Mutating an antibody Fv against a Bradyrhizobium helix-turn-helix regulator

The target was a helix-turn-helix transcriptional regulator from Bradyrhizobium, or possibly one domain of it: MDVRAIFGTNMRRYRLAAELSQEELAARMGVEQYYISGLEAGRRNPTLETVARVAKALGVKVGQLFEERARVKGPQVGSRRKST

The starting binder was an antibody Fv with a heavy chain (HC) and a light chain (LC): VH: DVQLQESGPSLVKPSQTLSLTCSVTGDSFSRYAYSWIRKFPGNRLEYMGYVWFDGNTGYNPSLKSRISITRDTSKNQYYLDLNSVTTEDTATYYCANGNLKYWGQGTLVTVSA VL: DIVLTQSPATLSVTPGNSVSLSCRASQSVRRVLHWYQQKSHESPRLLIKYASTRLSGIPSRFRGRGRGTRFRLSINSVETEDFGMYFCQQDLEAIPTFGGGTKLEIK

Modelled complex:
């Protein structure tokens, strides 16, 4: 189990569900966009405090960020509504 | 180009449950979060809560014991239930998407004996 | 909760003149503050996100600025279509709060 990849994937999924760009989530957390990008890509090993800050900024419980999710029903071929 | 529309009763008696439906069109409903907001007489806006694509919710603490937000992905609808209403719950109720860019037209609900 | 205080409550202006609306937060919201317009019998319309970013289709006469606890919305050369309510909103965390609004009306 790659826990960084799980966290990053769920973080991205909830961010996109809230229709937030990485820059917008970064603004909530008071960090740079590349920090969000690194977390979502699984390239960073966040502290428990960073995990809590992500959850708070997204409005999710910490546990939601670590759920090992079965695929969502229907196509997931990209985020066509992501354009801003 | 997402459209949201509230529906439900316009009059509810005190102590009853206020139940509203939001119908969502023009959107991949199963991927997004959705919200309920209300506007009181006197123009005060109050965010009520949200529901995620997976059914998880977050509620305004002021409403936590009375509010329930649920969704039905097969109908592209989500719902507001507000229990034990009083006249102070009289407001225009709006549904909206997660980042509050797209709003429904609003529906006035009056709580009166 | 983060309280947003808008002033003035009502602002009377002659079309063609410029105005500035104030929003003060009880604690820092960084730049995570948004401005909405609501005309009579309409839903709120998002104008400015993240203090200063206009949404597509919003006229350039609308300008937002500020960070931390003090924010302003300026409307340069007010047009008759601009009259209505203006709300600020923060969503630094999941449960947003709104200001009490400023009514912009014809003088």
């Amino acid at each position: 189990m790659d826990v960084r990849a799980i966290f990053g994937t769920n973080m991205r999924r909830y961010r996109l569900a809230a229709e937030l760009s990485q820059e917008e989530l970064a603004a909530r957390m008071g960090v740079e966009q590349y920090y969000i990008s690194g977390l979502e890509a699984g390239r960073r090993n966040p502290t428990l405090e960073t995990v809590a800050r992500v959850a708070k900024a997204l409005g999710v419980k910490v546990g939601q960020l670590f759920e090992e999710r079965a695929r969502v029903k229907g196509p997931q071929v990209g985020s066509r509504r992501k354009s801003t | 180009d997402v459209q949201l529309q509230e529906s439900g009763p316009s009059l509810v008696k005190p102590s009853q449950t206020l139940s509203l439906t939001c119908s969502v069109t023009g959107d991949s409903f199963s991927r997004y979060a959705y919200s309920w907001i209300r506007k009181f007489p006197g123009n005060r806006l109050e965010y009520m809560g949200y529901v995620w694509f997976d059914g998880n919710t977050g509620y305004n603490p002021s409403l936590k014991s009375r509010i329930s937000i649920t969704r039905d992905t097969s109908k592209n609808q989500y719902y507001l239930d507000l229990n034990s209403v009083t006249t102070e719950d009289t407001a225009t109720y709006y549904c909206a998407n997660g980042n509050l860019k797209y709003w429904g037209q609003g529906t006035l609900v009056t709580v009166s004996a | 909760d983060i309280v947003l205080t808008q002033s003035p409550a009502t602002l009377s202006v002659t079309p063609g003149n410029s105005v500035s609306l104030s929003c003060r937060a009880s604690q820092s919201v960084r730049r995570v503050l948004h401005w909405y317009q609501q005309k009579s019998h309409e839903s709120p319309r998002l104008l400015i996100k993240y203090a200063s970013t206009r949404l597509s289709g919003i006229p350039s006469r609308f300008r937002g600025r500020g960070r931390g606890t003090r924010f302003r919305l300026s409307i340069n050369s007010v047009e008759t279509e601009d009259f209505g309510m203006y709300f600020c909103q923060q969503d630094l965390e999941a449960i947003p709060t709104f200001g009490g609004g400023t009514k912009l009306e014809i003088k």

Numbering is sequential along each chain. Binder residues carry an HC or LC prefix, and unprefixed residues belong to the target. All structures and effects on binding described here came from a predictive model, and none was measured at the bench.

The site centred on three stretches of the target. The HC loops covered the helical residues R13, Y14, A17 and A18, along with E19 in the following loop. The LC lay against E24, A27 and R28 in the next helix and G30 beyond it. Both chains reached the stretch from K56 to Q64. Each mutant was made from the template, meaning the best design up to that point.

With HC F53H, predicted affinity fell sharply. The phenylalanine, in CDR-H2, had rested against R13, Y14 and A17, whereas histidine found no consistent partner. The binder shifted, gaining contacts with E19 and L20 but losing the hydrogen bonds from HC A33 and HC Y50 to the backbones of A17 and G59. A smaller, more polar ring probably suited this helical surface poorly.

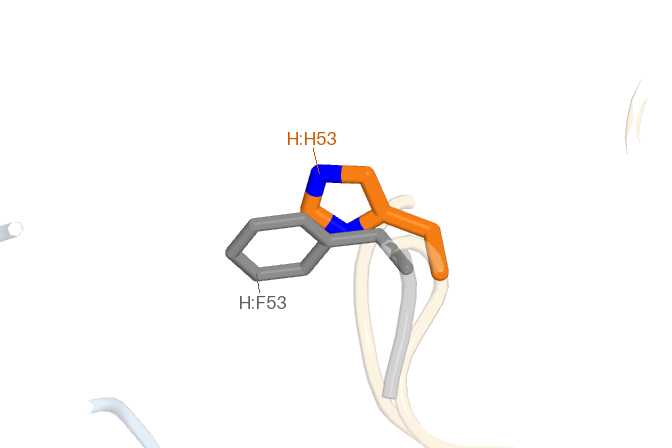
HC F53H, with the old binder laid onto the new pose, the old side chain gray and the new one orange; target residues, blue in other close-ups, are too distant to be drawn. In every panel, a dashed line is a polar contact in that particular model; only those that persist from model to model count as bonds in the text.

HC N99Y also brought a large fall in predicted affinity. In CDR-H3, the asparagine had hydrogen-bonded to the backbone of E19. The mutant could not be placed reliably on the target, so its contacts were unknown, but tyrosine may have been too bulky for that close approach.

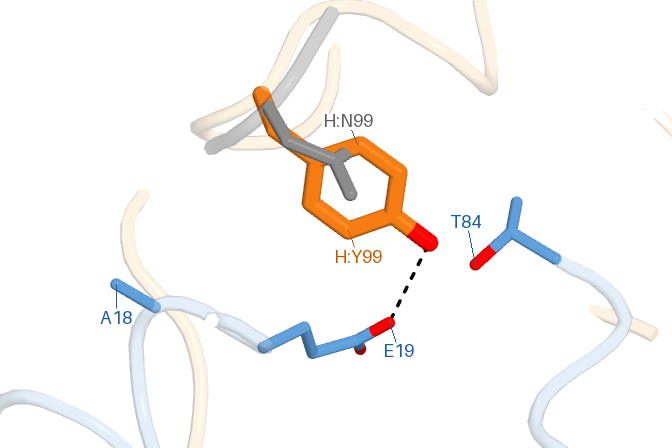
HC N99Y beside target A18, E19 and T84.

Predicted affinity rose with HC R31K, which became the template. The CDR-H1 arginine had only brushed A17 and residues in the target's C-terminal tail, and lysine kept the positive charge while grazing A17 alone. Such faint contacts did not explain the gain.

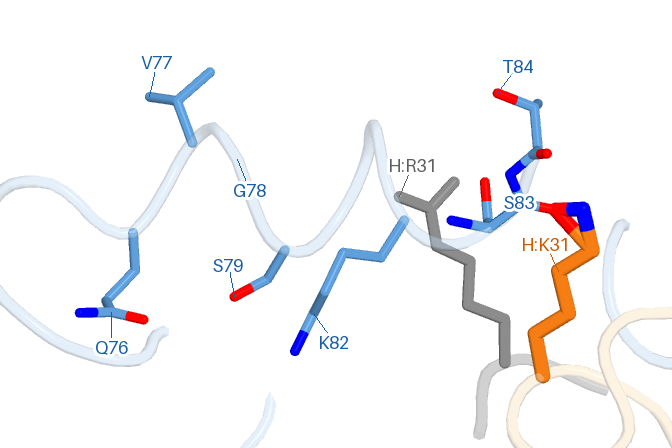
HC R31K with target tail residues including Q76, V77 and S79.

Pairing HC Y32K with LC Y50D made predicted affinity fall steeply. The HC tyrosine, in CDR-H1, had lain against A17 and E19, and the LC tyrosine, in CDR-L2, against E24 and A27. No dependable complex emerged. Both packing surfaces had been traded for charges, and aspartate might have been repelled by E24, but the effects could not be separated.

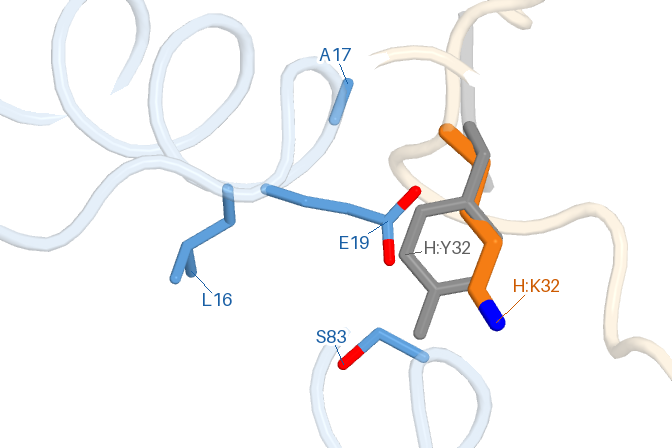
HC Y32K laid onto the template's pose, near target L16, A17 and E19.

For HC N99D, predicted affinity fell a long way. Aspartate is about the size of asparagine, but its side chain cannot donate a hydrogen bond and would bring negative charge close to E19. Either could have spoiled the original bond to the E19 backbone, although the mutant's position was too uncertain to tell.

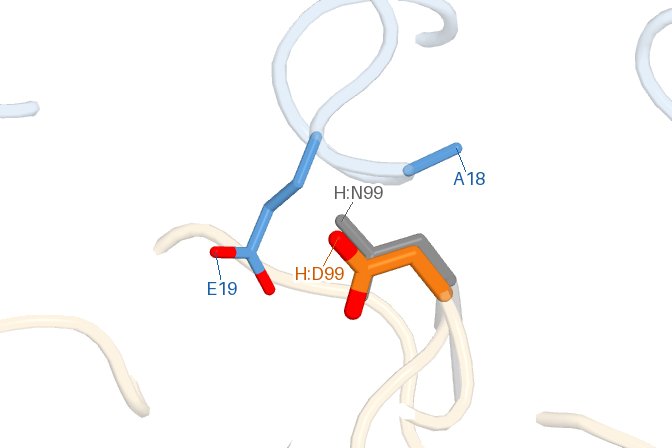
HC N99D laid onto the template's pose, beside target A18 and E19.

HC Y32S together with LC E93P produced a large fall in predicted affinity. Serine offered much less surface to A17 and E19, while proline removed the CDR-L3 carboxylate that had formed a salt bridge with K56 and may have distorted the loop. The model settled on no clear binding geometry, and either mutation could have been responsible.

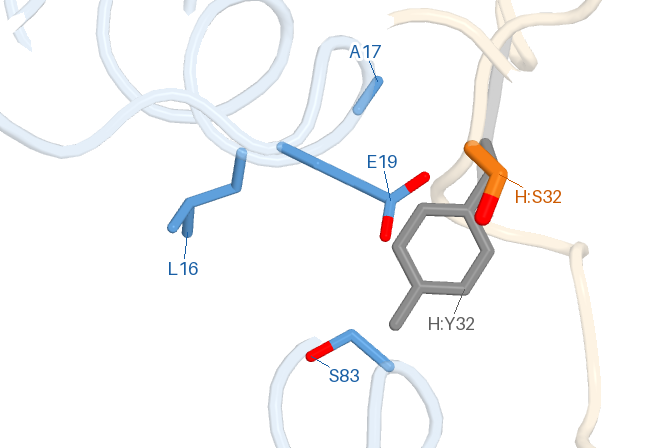
HC Y32S laid onto the template's pose, near target L16, A17 and E19.

When HC F53W was combined with HC N97Y, predicted affinity fell heavily. The template had used HC F53 to cover R13, Y14 and A17, and HC N97 in CDR-H3 to hydrogen-bond with E19. Both replacements were larger, which made crowding plausible, but there was no trustworthy pose in which to check it.

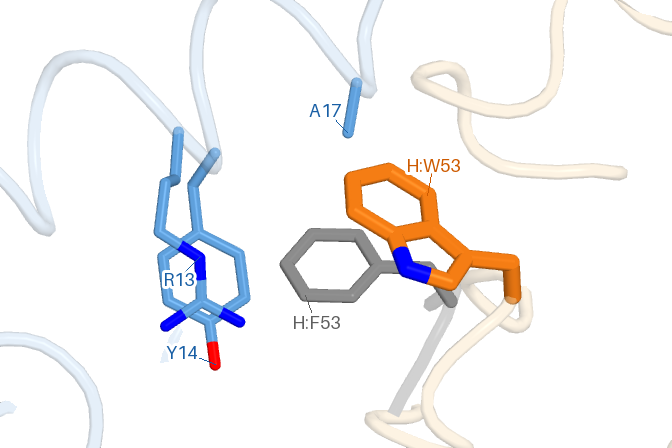
HC F53W laid onto the template's pose, against target R13, Y14 and A17.

The mutant carrying HC Y32V and LC R30V showed a steep fall in predicted affinity. HC V32 still touched E19 but no longer reached A17. In CDR-L1, LC R30 had hydrogen-bonded to the R28 backbone and leaned on G30, whereas valine merely skimmed A27. The binder moved, giving LC Y50 a hydrogen bond to R28 but breaking the one between HC N99 and E19 and losing LC packing at A27 and G59. The short, branched side chains probably lacked reach at one or both positions.

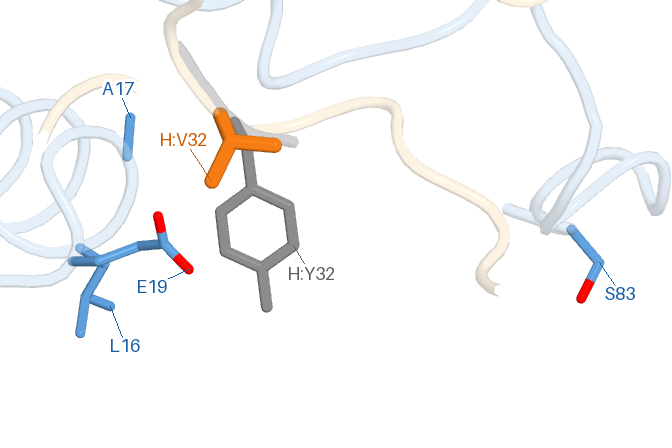
HC Y32V near target L16, A17 and E19.

Predicted affinity fell far below the template's with HC Y50S and HC N56S. In CDR-H2, the tyrosine had covered G59 and hydrogen-bonded to its backbone, while the asparagine had touched Q64. Glycine leaves the main chain exposed for a flat ring to lie against, and serine was probably too short to do the same. The paired mutations and an unresolved pose left this tentative.

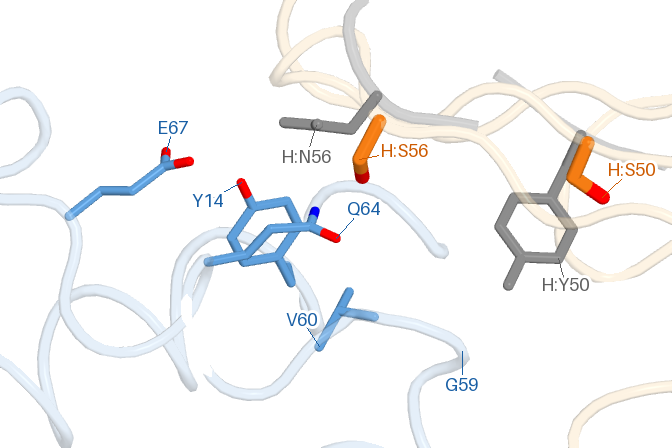
HC Y50S and HC N56S laid onto the template's pose, near target G59, V60 and Q64.

With HC W52Y and LC D91S, predicted affinity rose, and both joined HC R31K in the template. The CDR-H2 tyrosine kept the tryptophan's packing against Y14, A17 and V60, gave up A18, and hydrogen-bonded to the backbone of L58 instead of G59. In CDR-L3, serine lost the salt bridge to R28 but retained the hydrogen bond made through its own backbone. Elsewhere, LC A94 left G59, and LC R30 was no longer near the similarly charged R53. The salt bridge was evidently dispensable in this setting, though neither mutation could be credited alone.

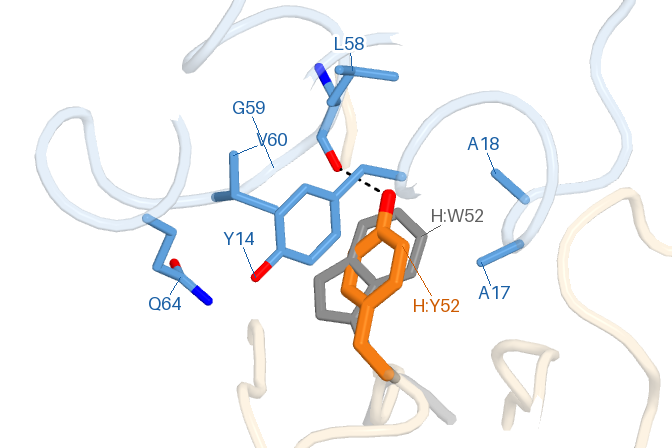
HC W52Y among target Y14, A17, A18, L58, G59 and V60.

HC Y32M with HC N56L gave a further rise in predicted affinity, and both were carried forward. Methionine, long and flexible, preserved the contacts with A17 and E19, so an aromatic ring was not required there. Leucine surrendered a hydrogen bond that the asparagine made to Q64 in this template, but nestled against V60, K61 and Q64. HC A33 also gained packing against A17. Broader nonpolar contact offered a likely explanation, with each mutation's share unknown.

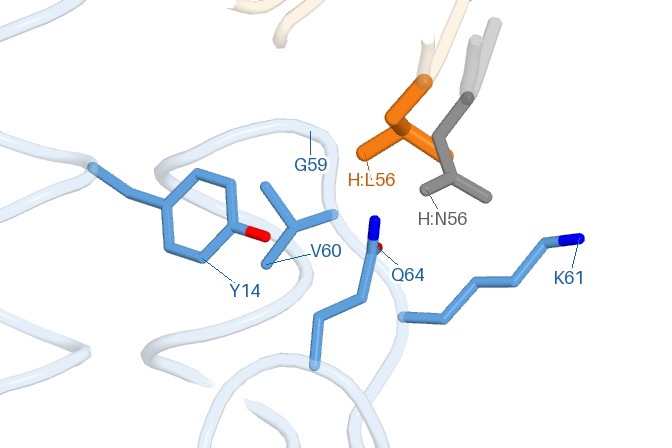
HC N56L beside target V60, K61 and Q64.

HC D54L sent predicted affinity into a steep fall. This CDR-H2 aspartate had hydrogen-bonded to Y14 and Q64 while resting against Y14. Leucine made only glancing contact with R13 and Y14, and HC A33 lost its packing against A17. The position seemed to need a hydrogen-bond acceptor for the tyrosine hydroxyl and glutamine amide, which a hydrocarbon side chain could not supply.

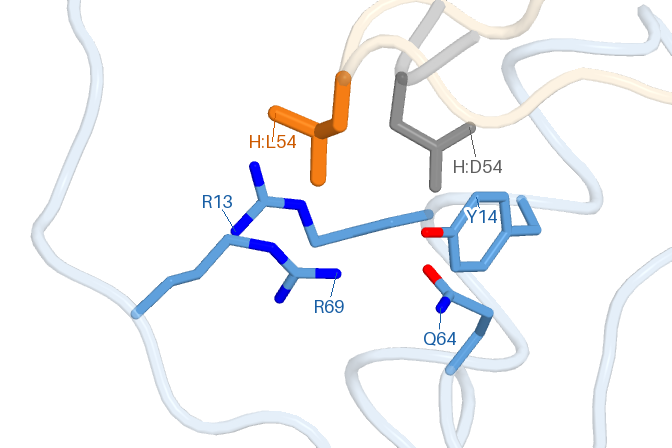
HC D54L near target R13, Y14 and Q64.

Predicted affinity fell with LC R30E, though less severely. Arginine had hydrogen-bonded to the backbones of A27 and R28 and touched G30, while glutamate hardly met A27 or G30. The end of a helix exposes carbonyl oxygens, which probably favored a long, positive donor. That reading also fitted the contacts lost earlier with valine.

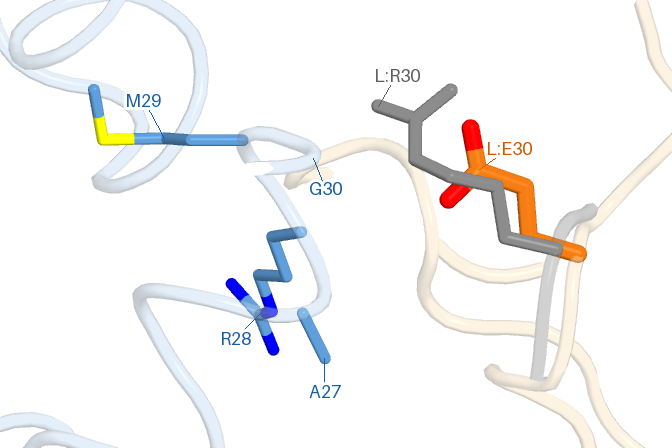
LC R30E beside target A27, R28, M29 and G30.

Combining HC L56G with HC N99D caused a large fall in predicted affinity. Glycine removed the side chain that had covered V60, K61 and Q64, and aspartate again put an acid at the position facing E19. No credible pose resulted. Because HC N99D had been very damaging alone, this mutant said little about the glycine.

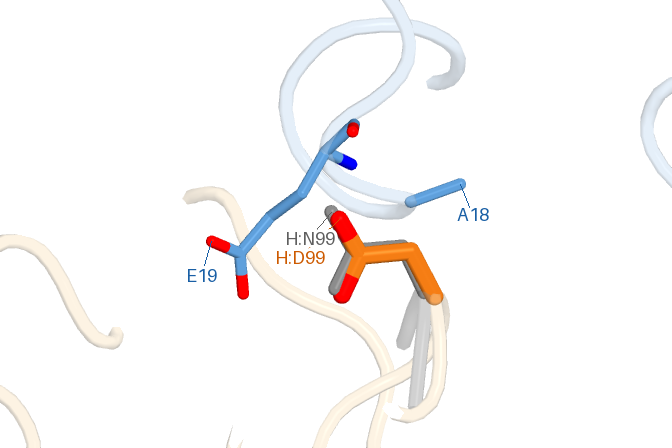
HC N99D from the double mutant, laid onto the template's pose beside target A18 and E19.

On its own, HC Y50T made predicted affinity fall sharply. Threonine retained a hydroxyl but presumably could neither reach the G59 backbone nor cover it as the ring had, and the binder's placement became uncertain. This suggested that losing the same tyrosine could have been enough to account for the earlier double serine result.

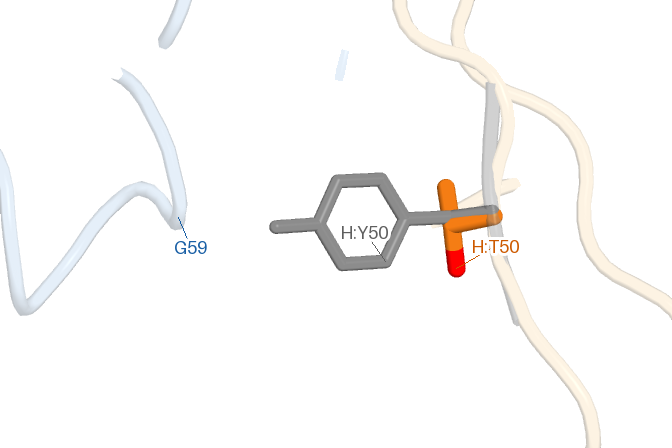
HC Y50T laid onto the template's pose, with target G59.

A large fall in predicted affinity followed HC D27E with HC F53H. The CDR-H1 aspartate had sat near the like charge of E19, and glutamate made no lasting target contact. Any relief of that repulsion was apparently outweighed, as histidine again let go of R13, Y14 and A17. HC M32 and HC A33 also lost their packing against A17, and HC D54 its bond to Q64. Given its effect alone, HC F53H was the likelier cause.

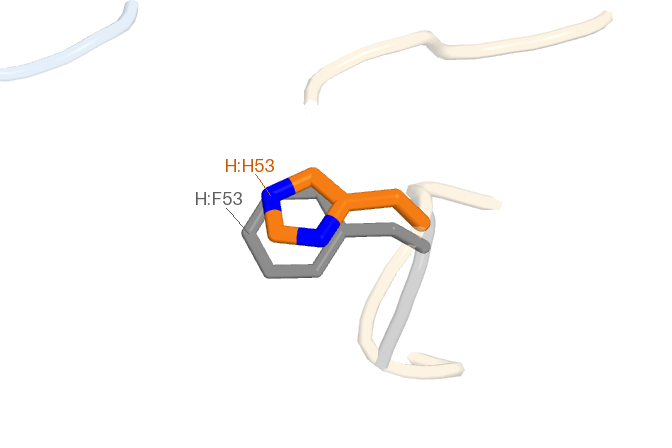
HC F53H, with the old binder laid onto the new pose and no target residue near enough to draw.

HC A33P plus HC F53W made predicted affinity fall drastically. The CDR-H1 alanine had touched A17 and shared a main-chain hydrogen bond with it. Proline lacks an amide hydrogen and restricts the backbone, so it may have disrupted that pairing, while tryptophan may have overfilled the space by R13, Y14 and A17. With no reliable complex, and neither mutation tested alone, the cause stayed open.

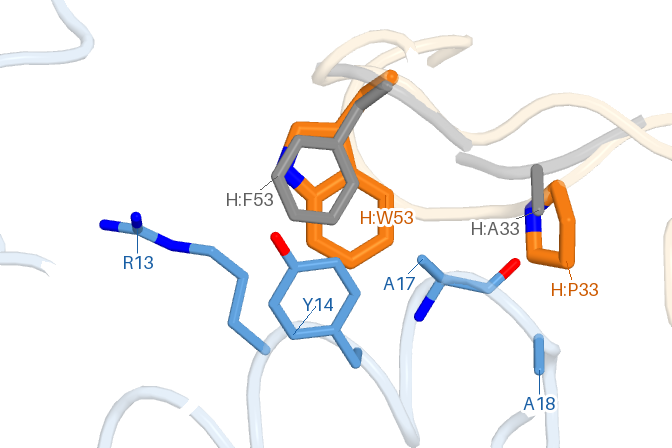
HC A33P and HC F53W laid onto the template's pose, against target R13, Y14, A17 and A18.

With HC Y52F and HC N99H, predicted affinity fell. Phenylalanine still covered Y14, A17 and V60 and added A18, but had no hydroxyl to bond with the L58 backbone. Histidine preserved the asparagine's hydrogen bond and packing at E19, while HC A33 lost its packing against A17. The missing hydroxyl was a plausible cause, although a cost from histidine could not be excluded.

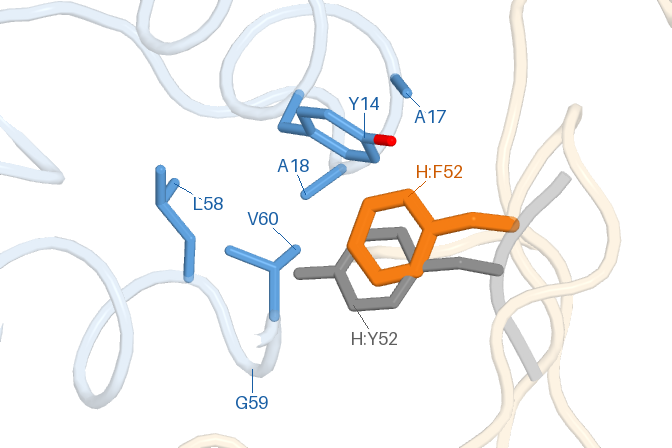
HC Y52F among target Y14, A17, A18, L58 and V60.

The best design overall carried HC R31K, HC Y32M, HC W52Y, HC N56L and LC D91S, and its predicted affinity had risen far above that of the starting Fv, with a confidently modelled interface. Its sequence was: VH: DVQLQESGPSLVKPSQTLSLTCSVTGDSFSKMAYSWIRKFPGNRLEYMGYVYFDGLTGYNPSLKSRISITRDTSKNQYYLDLNSVTTEDTATYYCANGNLKYWGQGTLVTVSA VL: DIVLTQSPATLSVTPGNSVSLSCRASQSVRRVLHWYQQKSHESPRLLIKYASTRLSGIPSRFRGRGRGTRFRLSINSVETEDFGMYFCQQSLEAIPTFGGGTKLEIK

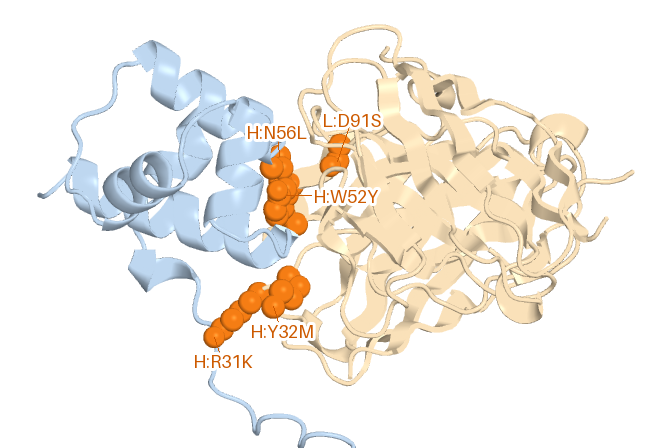
The final complex, with the target pale blue, the binder pale orange and the side chains that differ from the start as orange spheres.

The predictions favored a binder that covered the surface around Y14, A17 and V60 while hydrogen-bonding to exposed target backbone. CDR-H2 carried much of this interface. Single mutations gave the clearest support for a tyrosine at HC 50 over G59, a phenylalanine at HC 53 against the helix, and an acceptor such as aspartate at HC 54 for Y14 and Q64. Paired mutations pointed, less directly, to a hydroxyl-bearing ring at HC 52, leucine at HC 56, a long, largely nonpolar side chain at HC 32 and an undisturbed backbone at HC 33.

Around that core, the predictions favored neutral hydrogen-bonding residues at HC 97 and HC 99 facing E19, and arginine at LC 30 for the backbone of A27 and R28. At LC 91, a backbone bond to R28 appeared sufficient. The changes to avoid were acids at HC 99 or LC 30, tyrosine at HC 99, histidine at HC 53, leucine at HC 54 and a short side chain at HC 50. Short or charged residues at HC 32, proline at HC 33 and tryptophan at HC 53 also looked unfavorable, though each was seen only alongside another mutation.